The starting design is an antibody Fv that sits against helices and a loop of a phage tail assembly chaperone from Burkholderiales.

Target sequence: MAKLTLQPKPEFKGTVEIPSAGDGLVTIEVTFIHRTKTQLDEFIKTRTGVDDHVSFMDMVSGWDLKDKFNEDNVKLLLENYISAAQVTFQRYVALLVDGKAKN

Starting design: VH: QVQLVESGGGVVQPGRSLRLSCAASGFTFSKYYMHWVRQTPDRGLEWVAIILFNDAPTFYADSVKGRFTISRDNYKNTLYLQMNSLRAEDTAVYFCARSLGFHSLLGYLDYWGQGTLVTVSS VL: DIQMTQSPSTLSASVGDRVTITCRASQSIKKEVAWYQQKPGKAPKLLIYKTSILHTGVPSRFSGSGSGTEFTLTISGLQPDDFVTYYCLQVLTDPTFGQGTKVEIK

Computed backbone of the complex, before any changes:
Amino acid sequence: MAKLTLQPKPEFKGTVEIPSAGDGLVTIEVTFIHRTKTQLDEFIKTRTGVDDHVSFMDMVSGWDLKDKFNEDNVKLLLENYISAAQVTFQRYVALLVDGKAKN
Amino acid sequence: QVQLVESGGGVVQPGRSLRLSCAASGFTFSKYYMHWVRQTPDRGLEWVAIILFNDAPTFYADSVKGRFTISRDNYKNTLYLQMNSLRAEDTAVYFCARSLGFHSLLGYLDYWGQGTLVTVSS
Amino acid sequence: DIQMTQSPSTLSASVGDRVTITCRASQSIKKEVAWYQQKPGKAPKLLIYKTSILHTGVPSRFSGSGSGTEFTLTISGLQPDDFVTYYCLQVLTDPTFGQGTKVEIK
């Protein structure tokens, strides 16, 4: 277990629930890339016009699927599971922010 | 069918506060970004603020940073705008609007409420 | 922020005319522009998004084109209900609207 430090680990694990037709919500474990508040704000502000698989791989650096984590398999995930990018993004923001923003 | 209904507008003096509400129905509120946009006859449309799926993150136009706070209650399907330190230039019709989330990559405001008038005058 | 400049500010035309409204961005916004129609006393209505994609229920007489910094809304065969105000919107960054173009009957 890592101690709390002023510089957190560059990655952290989290679970994502992906809607799957006929199977309900299927949980996968992913490795997320840590972002500071400033980095997260910049990431969010720049998503328009960026392909979903590019944005996904800018948040996620690995997963617990049998398939190798790479661009082709990320594209395949997002093609076959229509909501996967959105639910992964929602989970990513929730884990980094703890559900509240300061103004 | 998608509905957005603003309320809470009125006449207030400069320096005072006002809270706007936007009641949402006909869609899964928690899956959408929510926005405030304001309009005056002489300055046109000005985007004011956005809130993502929950309490954070939020982003604001420079003209309102530090004075306005956007928030939402996903249980009540309601969007809020807390407006503090109001100025005469904040006089406008305020609309709430939604946009599609991350997956769609469409930050376009596809449905708008009817608007509520805020008048800031002595 | 990215400035959006619409031209003309006012456009006079007749029913049946083909008109073009132009929006210029202060820097490249790729294809991330929308066009809105606003009737007096009403909220804006989305017409076109991502430069050229018609929103659901929008008549085919509306079309959009452009890329980079120059974008157009074209109305082919103006109808009586089209004599209202139009706005462009960029969404690549913090959203910014053009100042509007009022289409008036000649």

All structures and outcomes here are computed predictions, plausible but unverified by measurement. Numbering is sequential along each chain. Binder residues are marked heavy or light, and unmarked residues belong to the target.

Heavy Y33, L52 and F53 gather around target F89. Heavy P57 rests on target I44 and V93, and heavy F59 lies across target D41, I44 and K45. In CDR-H3, heavy F102 meets Q86, heavy H103 hydrogen-bonds to D52, and heavy L105 leans on R47. Light E32 covers the target loop at T48 and G49. Each variant is built on and compared with the reference, the best design up to that point.

## Variant 1

Carrying heavy S30N/F102W, the binder is predicted to bind about as well as the starting design, which remains the reference. Heavy N30 grazes Q90. The large indole of heavy W102 keeps the contact with Q86 and also reaches D52, S55, M59, A85 and F89, yet the broader contact brings no net benefit.

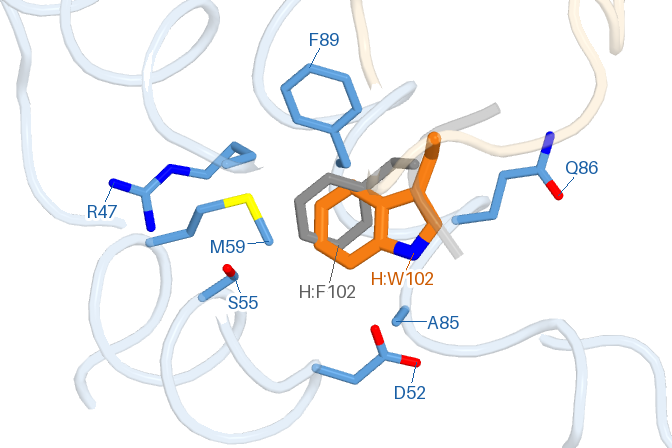
Heavy F102W near target D52, Q86 and F89, with the old side chain gray, the new one orange and target residues blue. Only one of the repeated predictions is pictured each time, with dashes for its possible hydrogen bonds; the text goes by what most predictions agree on, which may be fewer bonds.

## Variant 2

If heavy F102Y and light D94V are introduced, binding is expected to stay about the same. The tyrosine rests on Q86 as the phenylalanine does, and light V94 gives up only a faint contact with K45. Neither mutation is kept.

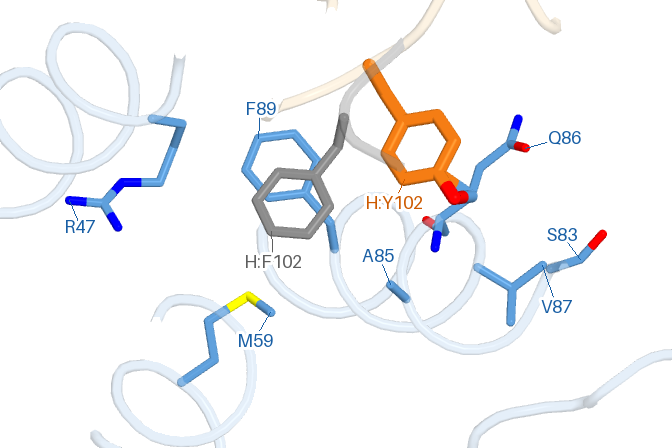
Heavy F102Y beside target A85, Q86 and F89.

## Variant 3

Set against the reference, light T93V is computed to be equivalent. The threonine has no lasting target contact, and the similarly sized valine only brushes K45. The reference stands.

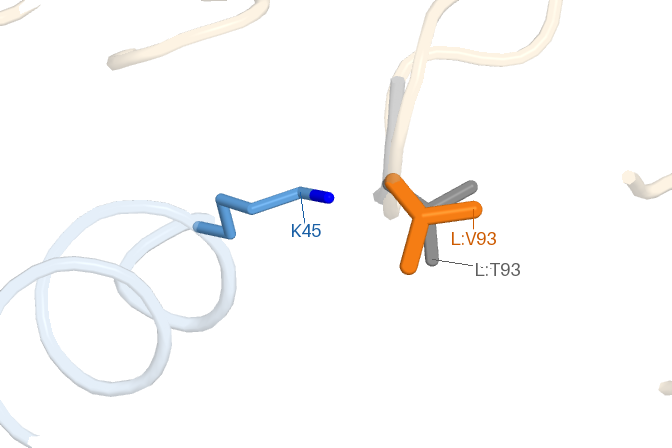
Light T93V near target K45.

## Variant 4

Introducing heavy H103F greatly increases predicted affinity. The histidine's hydrogen bond to D52 gives way to a phenyl ring nestled among F43, R47, D52, S55, M59 and F89, while light V91 settles against T48. Despite its charged residues, this site seems to reward burial of a nonpolar ring against its aromatic and methionine side chains. This variant becomes the reference.

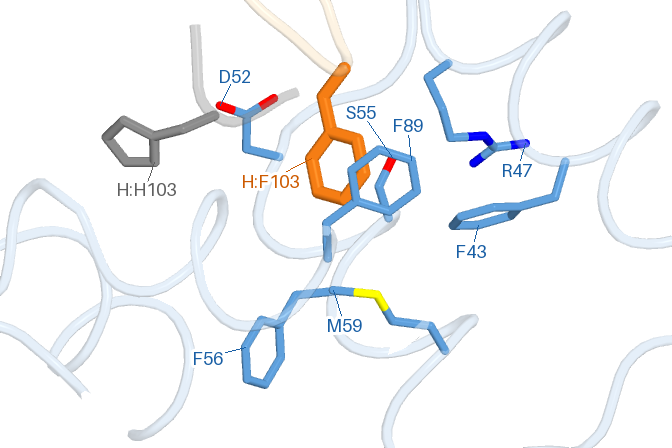
Heavy H103F among target F43, D52, M59 and F89, with the old binder laid onto the new pose.

## Variant 5

Carrying heavy Y33N/L52V, the binder is severely impaired in modelled binding, and the pair is dropped. Both shorter side chains lose F89, although heavy V52 still reaches I44. The backbone hydrogen bond from heavy K31 to Q86 also goes. Poorer packing is a likely cause, but neither mutation can be singled out.

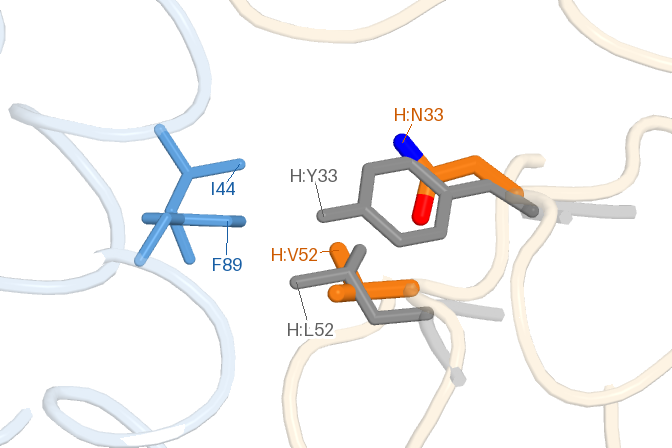
Heavy Y33N/L52V beside target I44 and F89.

## Variant 6

If heavy S30H/F103R is introduced, binding is expected to weaken sharply. Heavy position 30 stays clear of the target. Heavy R103 forms a salt bridge with D52 but surrenders the ring's other contacts, suggesting that charge pairing here is a poor substitute for nonpolar burial. The reference is unchanged.

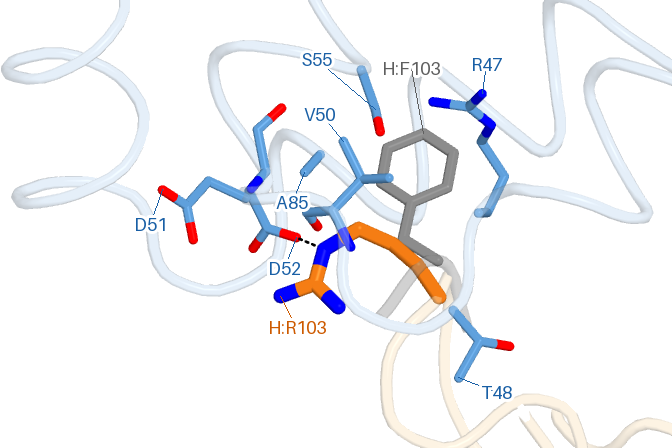
Heavy F103R near target R47, D52 and S55.

## Variant 7

Against the reference, heavy F59Y/L106Y is computed to be worse and is set aside. Heavy Y59 gains a hydrogen bond to D41 but leaves I44, and heavy Y106 meets K45 where the leucine meets I44. Disturbed packing around that isoleucine may be the cost, even though heavy L105 moves onto it.

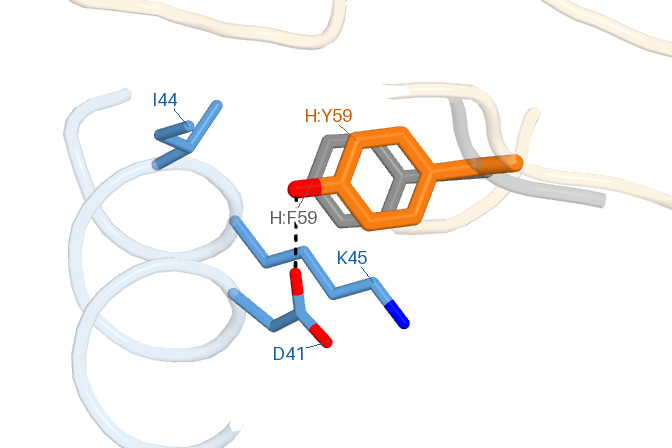
Heavy F59Y beside target D41, I44 and K45.

## Variant 8

Introducing heavy P57V/G101P increases predicted affinity, and both mutations enter the reference. Heavy V57 keeps I44 and releases V93, while heavy P101 skims Q86, which the glycine does not. Heavy Y33 trades its contact with F89 for a hydrogen bond to Q86, heavy K31 loses its own bond there, and heavy A56 reaches V97. Proline may steady CDR-H3 by restricting its backbone, but the two effects cannot be separated.

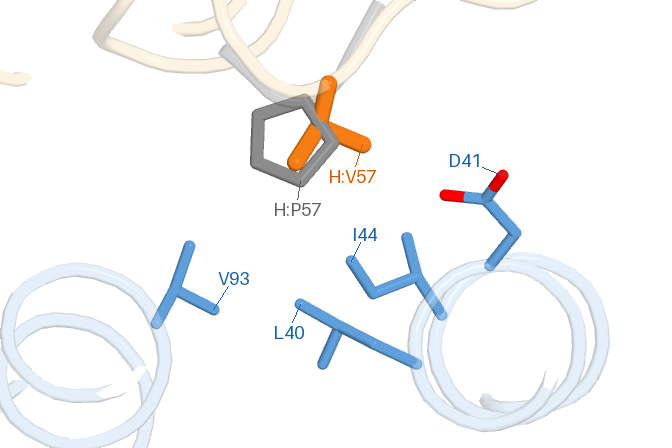
Heavy P57V near target I44 and V93.

## Variant 9

Carrying heavy A56V/S104G, the binder is predicted to bind far more weakly. Heavy V56 still rests on V97, but heavy G104 lacks the hydroxyl that bonds to D52. Hydrogen bonds from heavy Y33 to Q86 and from light K30 to the G49 backbone also vanish, perhaps reflecting a looser CDR-H3 or crowding by the valine. Neither mutation is retained.

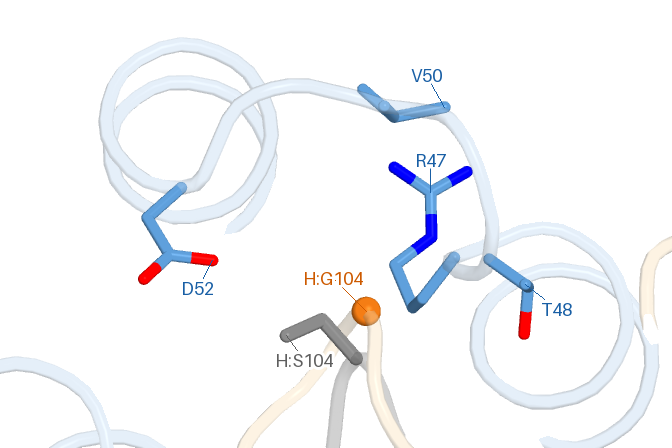
Heavy S104G near target R47, T48 and D52.

## Variant 10

If light V91T/L92S is introduced, binding is expected to fall steeply, so the reference stands. Old and new side chains alike only graze the target around T48, which explains little. The effect may be indirect, since heavy Y33 and the backbone of heavy F103 both lose hydrogen bonds to Q86.

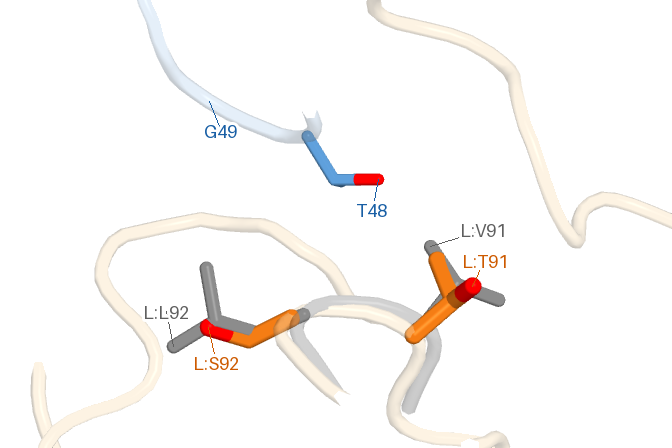
Light V91T/L92S beside target T48 and G49.

## Variant 11

Compared with the reference, heavy F53L/L105A is computed to be better and takes its place. Heavy L53 holds on to Q90 but not V93. Heavy A105 brushes T48, whereas the leucine by now has no stable contact, and light K30 closes onto G49. Smaller side chains may ease the fit, though the contacts give no clear reason.

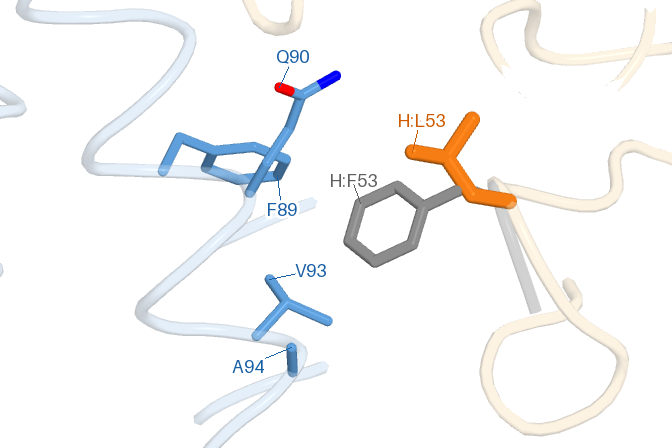
Heavy F53L near target F89, Q90 and V93.

## Variant 12

Introducing heavy Y33L and light K30I greatly decreases predicted affinity, and both are discarded. The tyrosine hydrogen-bonds to Q86 and the lysine to the G49 backbone. Their aliphatic replacements can do neither and fall out of contact, while heavy L52 loses F89. Either missing bond, or both, could underlie the decline.

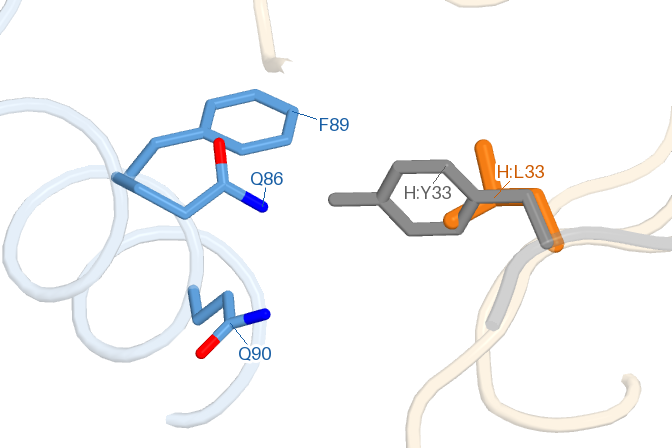
Heavy Y33L near target Q86, F89 and Q90.

## Variant 13

Carrying heavy F59Y/F102H, the binder is essentially unchanged in modelled binding. Heavy Y59 bonds to D41, this time without leaving I44, and heavy H102 exchanges a slight touch on Q86 for a hydrogen bond to D52. The new bonds may only repay the cost of stripping water from the polar groups. The pair is not adopted.

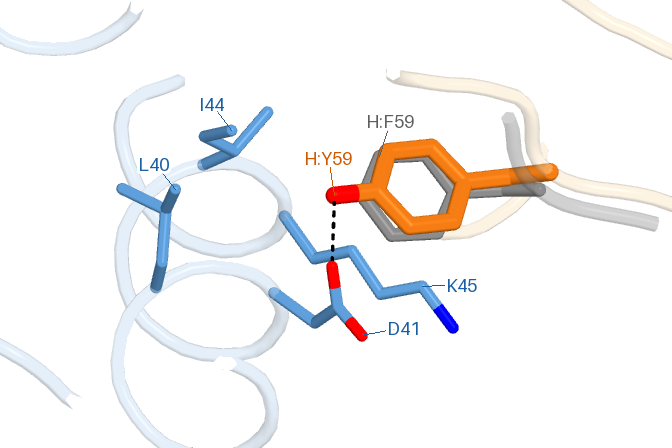
Heavy F59Y with target L40, D41, I44 and K45.

## Variant 14

If heavy F59L and light K30Q are introduced, binding is expected to be much weaker, and the reference stays. The mutations remove the ring lying across D41, I44 and K45 and the amine that bonds to G49. The variant cannot be placed reliably on the target, so its new contacts are unknown.

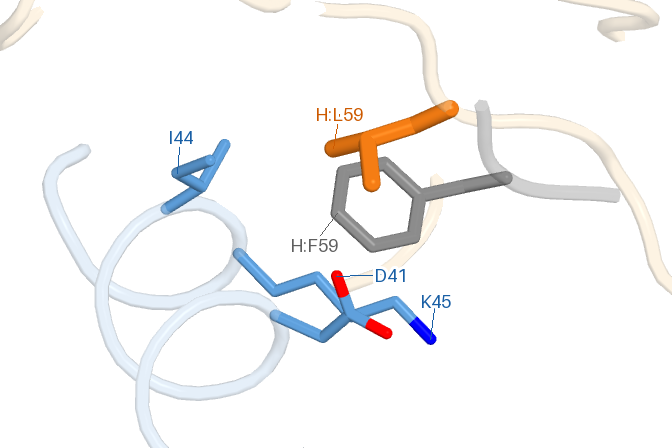
Heavy F59L with target D41, I44 and K45.

## Variant 15

Beside the reference, heavy A56S is computed to be equivalent. Alanine and serine both sit against V97, so the added hydroxyl appears to be tolerated without contributing. The alanine stays.

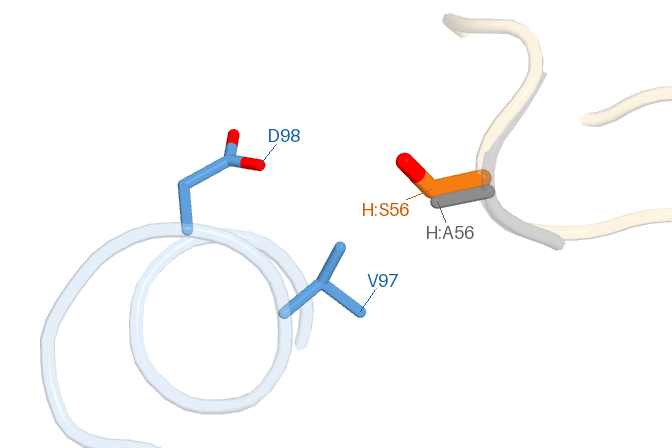
Heavy A56S near target V97 and D98.

## Variant 16

Introducing heavy P101R/S104F sharply lowers predicted affinity, and neither is kept. Heavy R101, like the proline, only skims Q86. Where the serine lightly touches the target loop and D52, heavy F104 presses on R47, S55, M59 and F89, and heavy F103 loses R47 and S55. The rings probably compete for one site, and losing the proline may add to the damage.

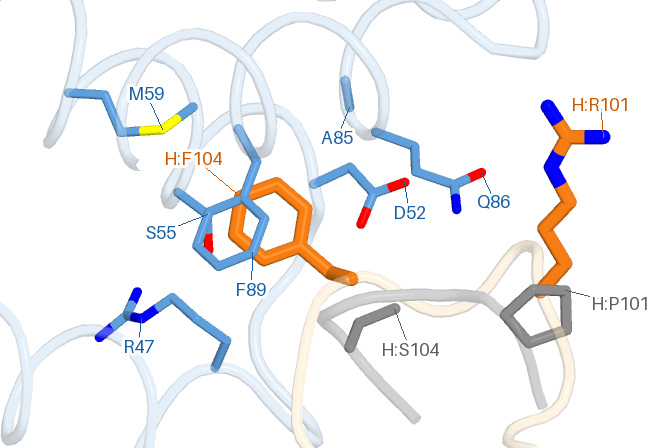
Heavy P101R/S104F among target R47, S55, M59, Q86 and F89.

## Variant 17

Carrying light V91I, the binder is impaired in predicted binding, and the valine is retained. The longer side chain turns a glancing contact with T48 into a firm one, and heavy Y33 gains a hydrogen bond to Q90. These added contacts do not explain the loss.

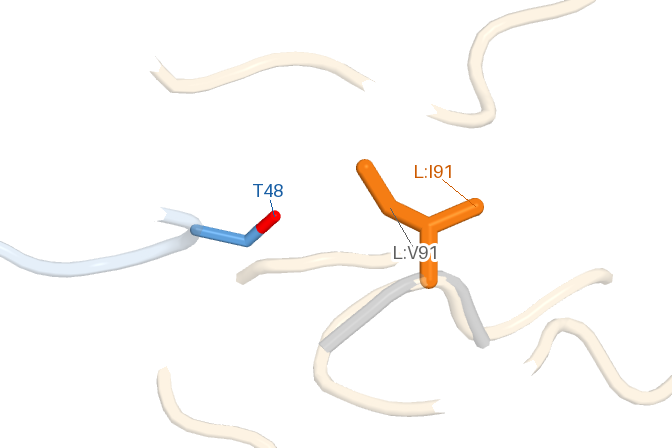
Light V91I beside target T48.

## What the target favors

The best design is variant 11, which carries heavy F53L/P57V/G101P/H103F/L105A. It is predicted to bind far better than the starting design, with a confidently modelled interface.

Final design: VH: QVQLVESGGGVVQPGRSLRLSCAASGFTFSKYYMHWVRQTPDRGLEWVAIILLNDAVTFYADSVKGRFTISRDNYKNTLYLQMNSLRAEDTAVYFCARSLPFFSALGYLDYWGQGTLVTVSS VL: DIQMTQSPSTLSASVGDRVTITCRASQSIKKEVAWYQQKPGKAPKLLIYKTSILHTGVPSRFSGSGSGTEFTLTISGLQPDDFVTYYCLQVLTDPTFGQGTKVEIK

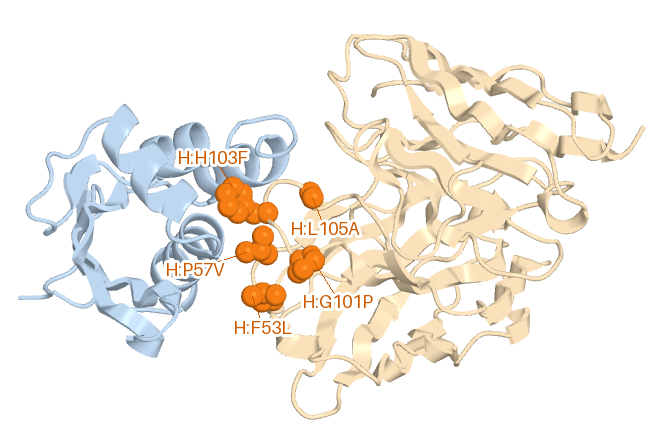
The final complex, with the target pale blue, the binder pale orange and side chains that differ from the start as orange spheres.

Above all, the predictions favor phenylalanine at heavy 103, which in the final design lies among target R47, S55, A85, Q86 and F89 and bonds to Q86 through its backbone. Nonpolar side chains in CDR-H2 extend the interface: heavy L52 on I44 and F89, heavy L53 on Q90, and heavy F59 across D41, I44 and K45. A small residue at heavy 56 suits V97. Hydrogen bonds run from heavy Y33 to Q86 and from light K30 to the G49 backbone, with light E32 covering the target loop. Heavy V57/P101 and heavy L53/A105 are supported only as pairs.

The predictions disfavor isoleucine at light 91. On the evidence of paired mutations, they also argue against arginine at heavy 103, glycine or a second ring at heavy 104, polar replacements at light 91 and 92, and removal of the hydrogen-bonding side chains at heavy 33 and light 30. Heavy 102 appears to accept several aromatic residues, with no sign that extra contacts there improve predicted binding.